User: The target is Ribonuclease VapC: MGSPALSLRLAGPALFDSNILIDFLSRRQEAEELILHAPGRLISVITTIEILAGTPEAAWPRARQVLSAFEELPLDDAVRDEAARIRRATRLKLPDAIILATARIHRLPLVTRNIRDFPEGSDGVILPYTLT

The starting binder is: DLKAIVNLFLAIVPGMANPNNEEDKKEYEEAKAEAKRILKEIEASGKSPKEKKAELLKALKELKEEFEKKLAEIKKKQ

Co-folded model of the target and the binder:
Amino acid sequence: MGSPALSLRLAGPALFDSNILIDFLSRRQEAEELILHAPGRLISVITTIEILAGTPEAAWPRARQVLSAFEELPLDDAVRDEAARIRRATRLKLPDAIILATARIHRLPLVTRNIRDFPEGSDGVILPYTLT
Amino acid sequence: DLKAIVNLFLAIVPGMANPNNEEDKKEYEEAKAEAKRILKEIEASGKSPKEKKAELLKALKELKEEFEKKLAEIKKKQ
Repeated sequence: MGSPALSLRLAGPALFDSNILIDFLSRRQEAEELILHAPGRLISVITTIEILAGTPEAAWPRARQVLSAFEELPLDDAVRDEAARIRRATRLKLPDAIILATARIHRLPLVTRNIRDFPEGSDGVILPYTLT
Repeated sequence: DLKAIVNLFLAIVPGMANPNNEEDKKEYEEAKAEAKRILKEIEASGKSPKEKKAELLKALKELKEEFEKKLAEIKKKQ
């Protein structure tokens, strides 16, 4: 009974950052429990790109199977403009600014292990577990 | 969505099987078929969406454990 992640359940739909999906693809029990029990699973198109780029093409069938369980949100005009505002106001790298913008435009919490890079520690950014 | 849960489960299970082992591959295909049968049965039930999700997650956990046991038995023969 060594899974503290079983005590963390998301209250509603969430936008998942790439590191959570990478943890899932790497068979981390924490990510498996989180994602399997999630009420709604959304990602940015940036996350899709990052997962495929970081995965050998021979492994793309499995990566695509995982991605198919998520709703992919596009980089539309509203997200683009918000990402520009975030990029100007913060030190976030462009991929992270787009991901945060996507969460804000769609009123979703952002689930990520990389909480330190997000400037506000804001109500909208969730650290679901830590890896040791 | 129950189908999404099954797709996630089926992504977990292949990583457990040695792709160069014919018995592992056979066990994976049987687990895949069983997961699809379980999904079909649960979708056809008259239970609430919450009950269906809970039942599916429980059934898939049991199937994963069963699959792991079978793989361990295969490894012992080698």

Model: All structures and binding effects here are computed, and only experiments could confirm them.

User: What does editing the binder's Pro14 to Met do? This first-helix proline has no stable target contact.

Model: It is expected to enhance affinity, and this becomes the current lead. Met14 rests against target Arg62, while binder Asn7 gains hydrogen bonds to target Gln65 and Ser68. Methionine probably offers both longer reach and a more regular helix.

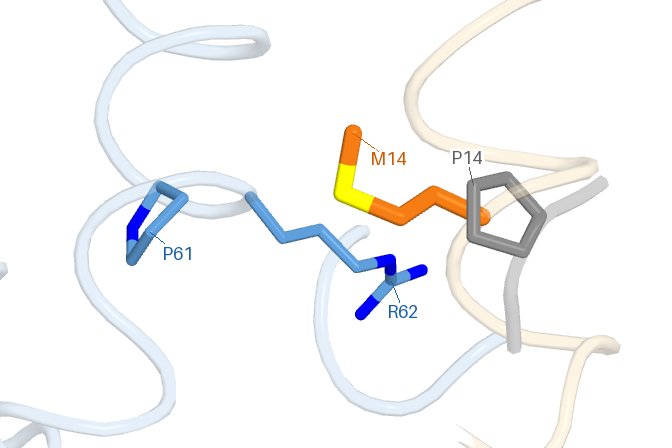
Pro14 to Met, with the old side chain gray, the new one orange, and target Pro61 and Arg62 blue. Here and below, any dashes link polar atoms that lie close in one sampled model; a bond that most other predictions lack is treated as absent in the text.

User: And the neighboring Gly15 to Trp? The glycine grazes target Arg27 and Arg62.

Model: The predicted effect is strongly negative, so Gly15 stays. Tryptophan lies against both arginines, but binder Asn7 loses its new hydrogen bonds. Accommodating the ring may displace the helix.

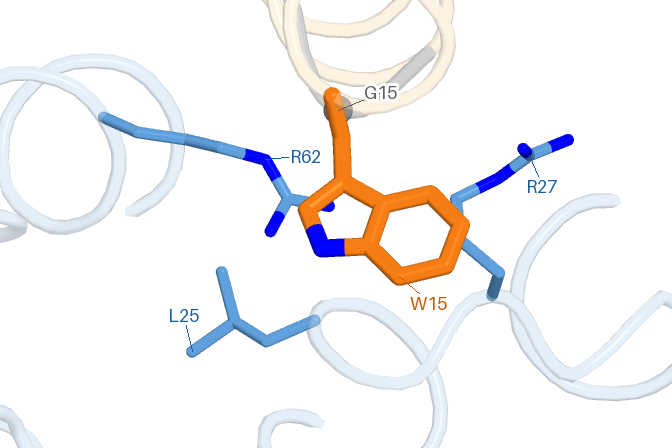
Gly15 to Trp, with target Leu25, Arg27 and Arg62.

User: What about Lys61 to Thr, in the binder's third helix? The lysine touches target Met1.

Model: This is predicted to be neutral and is not kept. Threonine has no lasting target contact, suggesting that touching Met1 contributes little.

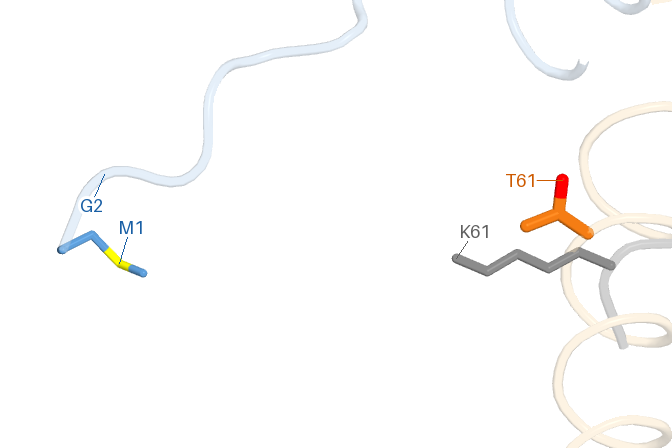
Lys61 to Thr, with target Met1 and Gly2.

User: This round combines Asn7 to His, Leu8 to Tyr, Leu10 to Ile and Leu60 to Arg. Asn7 bonds to target Gln65 and Ser68, and Leu8 nestles among target Phe24, Ile35, Leu36, Arg41 and Ala69. Leu10 and Leu60 skim target Gln65 and Met1, respectively.

Model: The variant is predicted to bind far worse, and the current lead stands. It has no reliable placement, so its contacts are unknown. Tyrosine may overfill the mostly hydrophobic pocket around Leu8, though no edit is isolated.

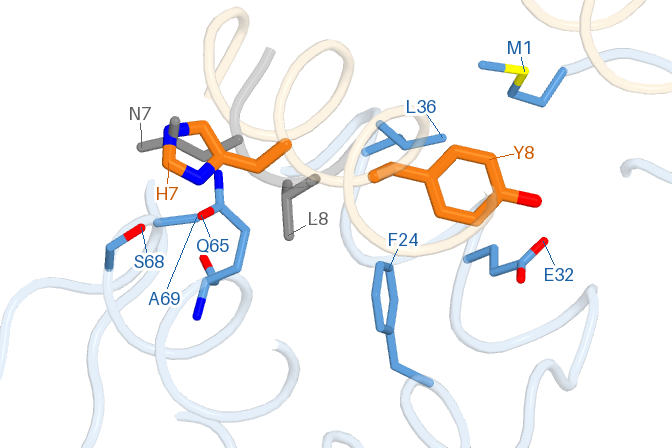
Leu8 to Tyr and Asn7 to His, overlaid on the earlier pose, with target Phe24, Leu36, Gln65 and Ser68.

User: How about Asn7 to Lys with Glu62 to Lys? Asn7 bonds to target Gln65 and Ser68, while binder Glu62 has no regular target partner.

Model: The pair is predicted to be beneficial, and both edits carry forward. Lys7 makes a backbone hydrogen bond to Gln65 and leans on Ser68, while Lys62 stays out of contact. The longer side chain at 7 may cover this surface better, but the change in charge could also matter.

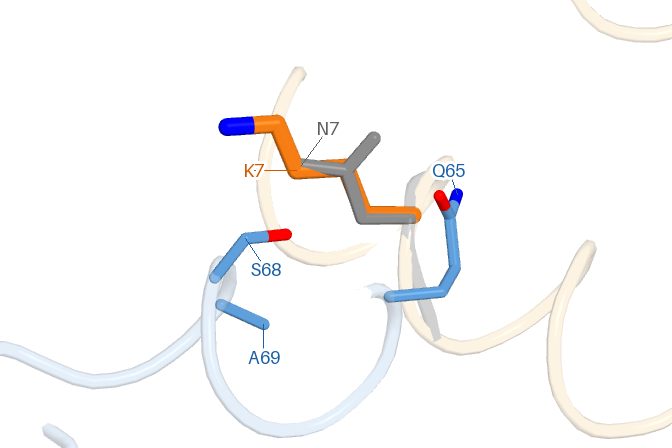
Asn7 to Lys, with target Gln65, Ser68 and Ala69.

User: What follows from Leu8 to Lys and Met14 to Lys? Leu8 occupies the pocket, and Met14 meets target Arg62.

Model: They are expected to reduce affinity sharply and are dropped. No dependable binding arrangement emerges. Burying a charge in the pocket and placing another beside an arginine could both be costly.

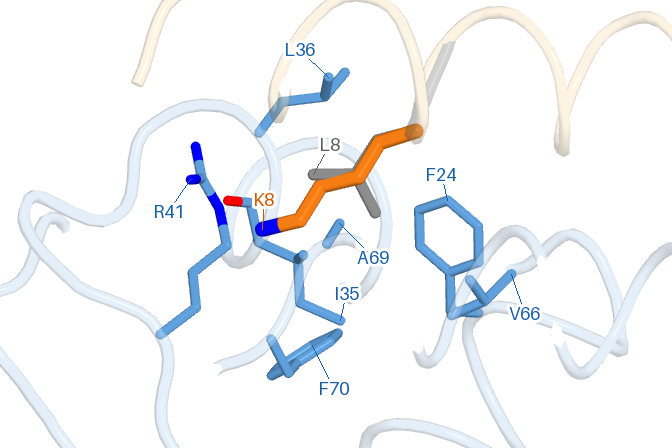
Leu8 to Lys, overlaid on the earlier pose, with target Phe24, Ile35, Leu36 and Arg41.

User: And Phe9 to Ile with Leu57 to Trp? Phe9 brushes target Leu36, and Leu57, on the third helix, sits against target Leu36 and His37.

Model: The predicted effect is negative, so neither is kept. Ile9 packs against Leu36, and Trp57 retains both partners. However, binder Lys53 loses its hydrogen bonds to the target backbone at His37 and Ala38, and binder Lys64 loses its salt bridge to target Glu32. The larger ring may push the third helix outward.

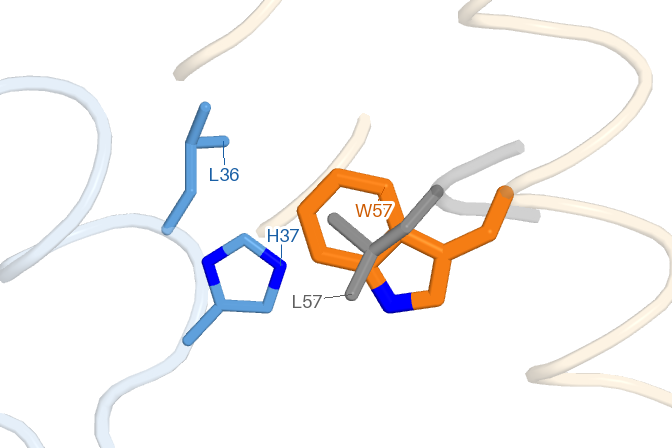
Leu57 to Trp, with target Leu36 and His37.

User: What about Leu8 to Trp and Met14 to Val, again changing the residues at the pocket and at target Arg62?

Model: This is predicted to be highly deleterious, leaving the current lead in place. The binder cannot be positioned with confidence. Tryptophan may be too large for the pocket, while valine is short and less suited to helices.

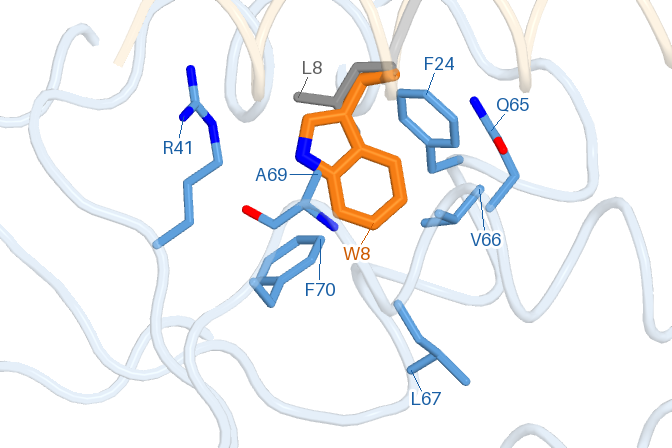
Leu8 to Trp, overlaid on the earlier pose, with target Phe24, Arg41, Val66 and Phe70.

User: Does Lys58 to Arg matter? This third-helix lysine has no persistent target contact.

Model: Predicted affinity is essentially unchanged, so Lys58 remains. Arginine keeps the charge and likewise finds no partner.

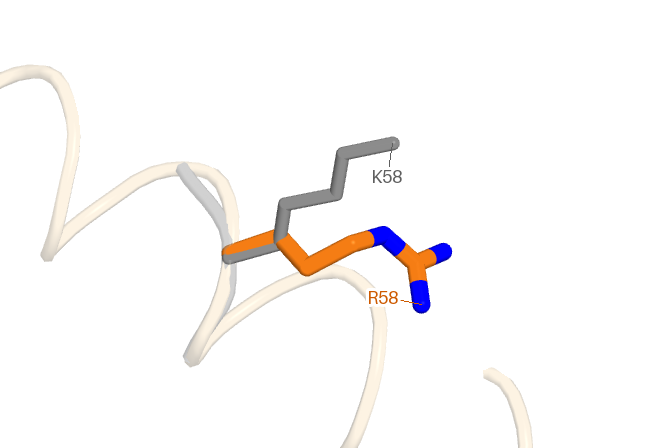
Lys58 to Arg, with no target residue near enough to draw.

User: This round has Phe9 to Met, Leu10 to Ile, Ala11 to Gly and Glu27 to Ala. Phe9 and Leu10 lightly touch target Leu36 and Gln65, respectively. Ala11 contacts Gln65 and has a backbone hydrogen bond to target Arg62. Binder Glu27, in the second helix, has no steady partner.

Model: The combination is predicted to bind better and becomes the current lead. Gly11 keeps the backbone bond but gives up Gln65, which binder Ile10 and Met14 now press against. Met9 only brushes Leu36, and Ala27 stays clear. Removing alanine's methyl group may let its neighbors settle closer, but credit belongs to the whole set.

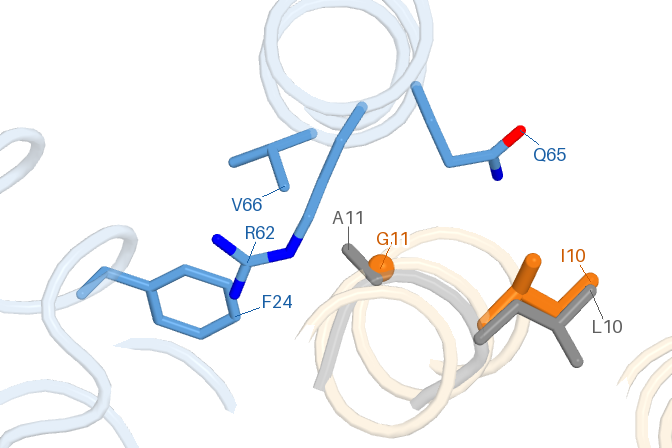
Ala11 to Gly and Leu10 to Ile, with target Phe24, Arg62, Gln65 and Val66.

User: What of Lys7 to Asp, Gly11 to Ser, Ile12 to Glu and Met16 to Phe? On the target, Lys7 engages Gln65, Ser68 and Ala69; Gly11 bonds to Arg62; Ile12 contacts Phe24, Glu32 and Leu36; and Met16 grazes Arg27.

Model: A large reduction in affinity is expected, and none is kept. Ser11 and Phe16 gain packing against Gln65 and Arg27, respectively, but Asp7 scarcely reaches the target, and binder Ile10 and Met14 lose Gln65. Glu12 sits near target Glu32, so charge repulsion plausibly contributes.

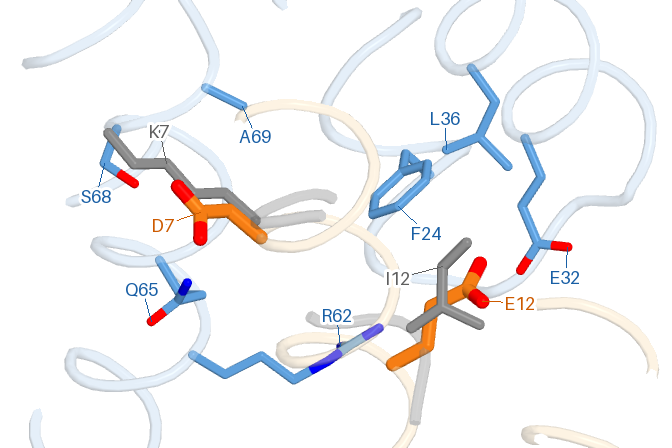
Ile12 to Glu and Lys7 to Asp, with target Phe24, Glu32, Gln65 and Ser68.

User: And Leu8 to Tyr, Ile12 to Tyr, Gly15 to Gln and Lys53 to Ile? Leu8 and Ile12 share target Phe24 and Leu36, Gly15 skims target Arg27 and Arg62, and Lys53 bonds to the target backbone near Arg41.

Model: The predicted effect is very negative, so the current lead holds. No trustworthy pose is available. Two tyrosines may crowd the hydrophobic patch, and isoleucine cannot supply lysine's side-chain hydrogen bonds.

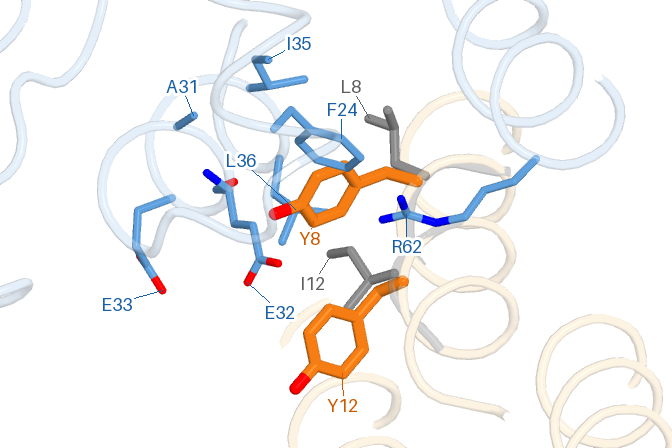
Leu8 to Tyr and Ile12 to Tyr, overlaid on the earlier pose, with target Phe24, Glu32, Ile35 and Leu36.

User: How about Lys7 to Ile, Met9 to Phe, Lys53 to Tyr and Lys64 to Trp? Lys7 bonds to target Gln65 and Ser68, Met9 brushes target Leu36, Lys53 bonds to target His37 and Ala38, and Lys64 pairs with target Glu32.

Model: This variant is predicted to bind much worse and is set aside. Ile7 keeps the Gln65 backbone bond but loses Ser68, Phe9 has no stable contact, Tyr53 merely rests on His37, and Trp64 grazes target Met1 and Arg27. The new packing probably cannot replace the lost hydrogen bonds and salt bridge.

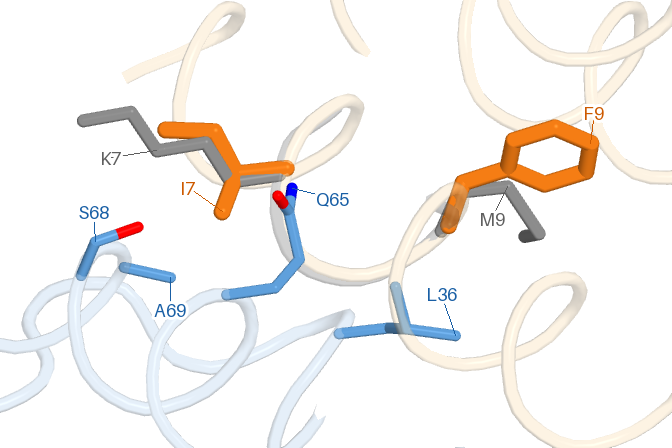
Lys7 to Ile and Met9 to Phe, with target Leu36, Gln65, Ser68 and Ala69.

User: What does Leu8 to Phe do alone? The leucine contacts target Phe24, Ile35, Leu36, Arg41 and Ala69.

Model: It is expected to reduce affinity greatly, so Leu8 stays. Phenylalanine reaches target Val66 and Phe70 but leaves Leu36. Binder Ala4 loses target Ala69, and binder Lys7 loses target Ser68. The pocket apparently accepts a ring only at the expense of neighboring contacts.

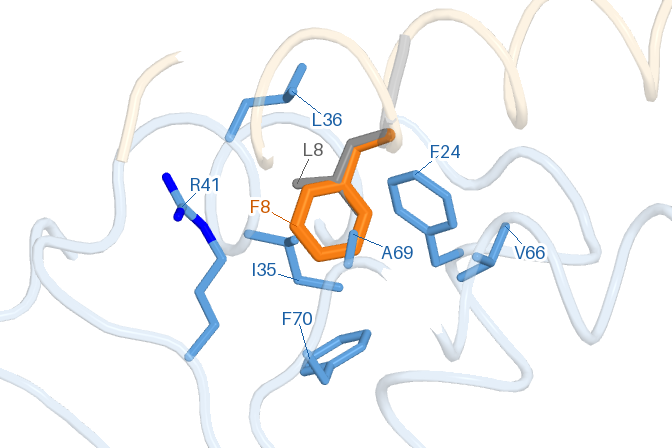
Leu8 to Phe, with target Phe24, Leu36, Val66 and Phe70.

User: And Ile10 to Val? The isoleucine lies against target Gln65.

Model: The predicted effect is neutral, and Ile10 is retained. Valine keeps that contact, so the extra carbon seems dispensable.

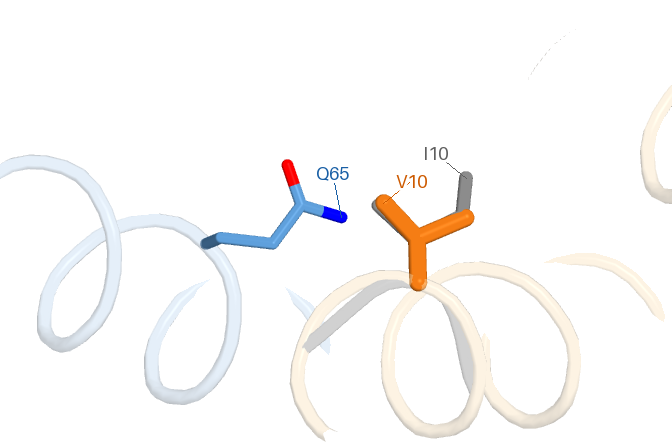
Ile10 to Val, with target Gln65.

User: What about Gly15 to Tyr, where glycine just reaches target Arg27 and Arg62?

Model: It is predicted to be deleterious and is not adopted. Tyrosine contacts target Leu25, Arg62 and Val66 and bonds to the backbone of target Ala63. Despite further gains elsewhere, binder Ala4 and Ile10 lose their packing, and Lys7 its bond to target Ser68. As with tryptophan, bulk here may shift the helix.

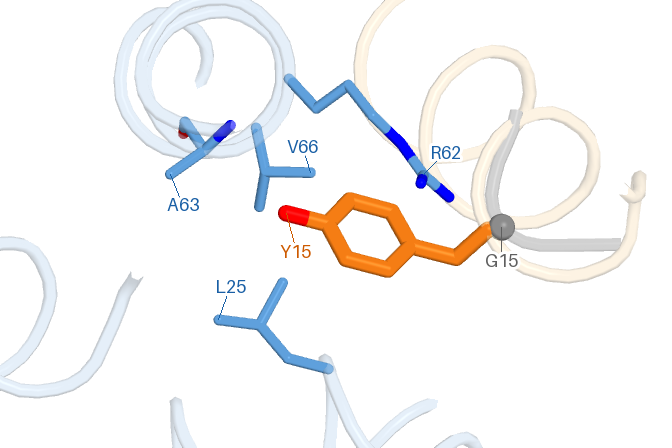
Gly15 to Tyr, with target Leu25, Arg62, Ala63 and Val66.

User: This round joins Lys7 to Ile, Met14 to Leu, Gly15 to Ser and Lys64 to Phe. On the target, Lys7 engages Gln65, Ser68 and Ala69; Met14 covers Arg62 and Gln65; Gly15 skims Arg27 and Arg62; and Lys64 pairs with Glu32.

Model: Binding is predicted to be far worse, and the edits are discarded. The binder sits differently, with Ile7 on target Ile22, Leu14 on target Arg27, Ser15 grazing target Arg62, and Phe64 on target Ala58 and Ala59. Losing the lysines' polar contacts may remove what orients it.

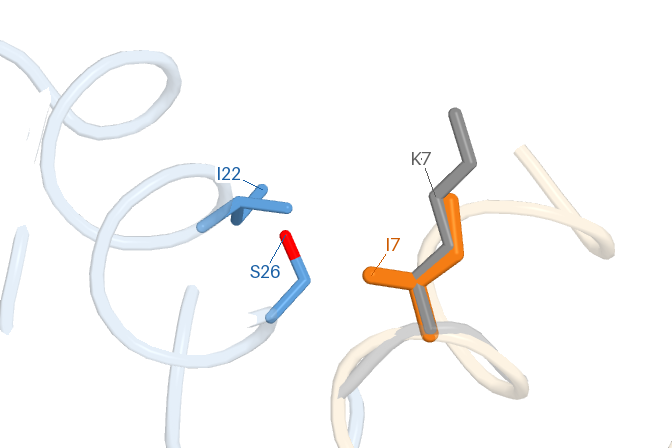
Lys7 to Ile, with the old binder overlaid on the new pose beside target Ile22 and Ser26.

User: Which design is best overall, and what does this target want?

Model: The current lead is predicted to bind far better than the start. It carries Asn7 to Lys, Phe9 to Met, Leu10 to Ile, Ala11 to Gly, Pro14 to Met, Glu27 to Ala and Glu62 to Lys.

Its sequence is: DLKAIVKLMIGIVMGMANPNNEEDKKAYEEAKAEAKRILKEIEASGKSPKEKKAELLKALKKLKEEFEKKLAEIKKKQ

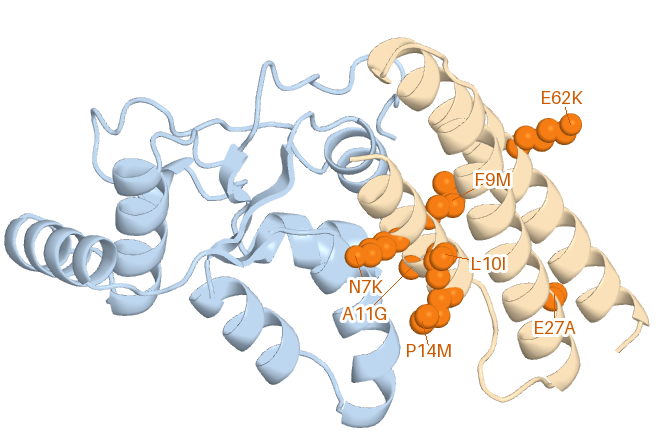
The final complex, with the target pale blue, the binder pale orange, and side chains that differ from the start as orange spheres.

In this confidently modelled interface, the predictions favor medium-sized aliphatic residues, Leu8 and Ile12, against the target's Phe24 and Leu36 patch. Around them they favor Ala4 on target Ala69, Lys7 at target Ser68, Ile or Val at 10 on target Gln65, and Met14 along target Arg62. Glycine is preferred at 15 and suits 11, though that edit is never isolated.

On the third helix, they favor Leu57 against target Leu36 and His37, Lys53 bonding to the target backbone, and Lys64 pairing with target Glu32. They disfavor aromatic rings at 8 and 15, even when these add contacts. Less certainly, since the evidence comes from combined edits, they disfavor charge at 8, an acid at 12, and hydrophobic replacements for the interface lysines.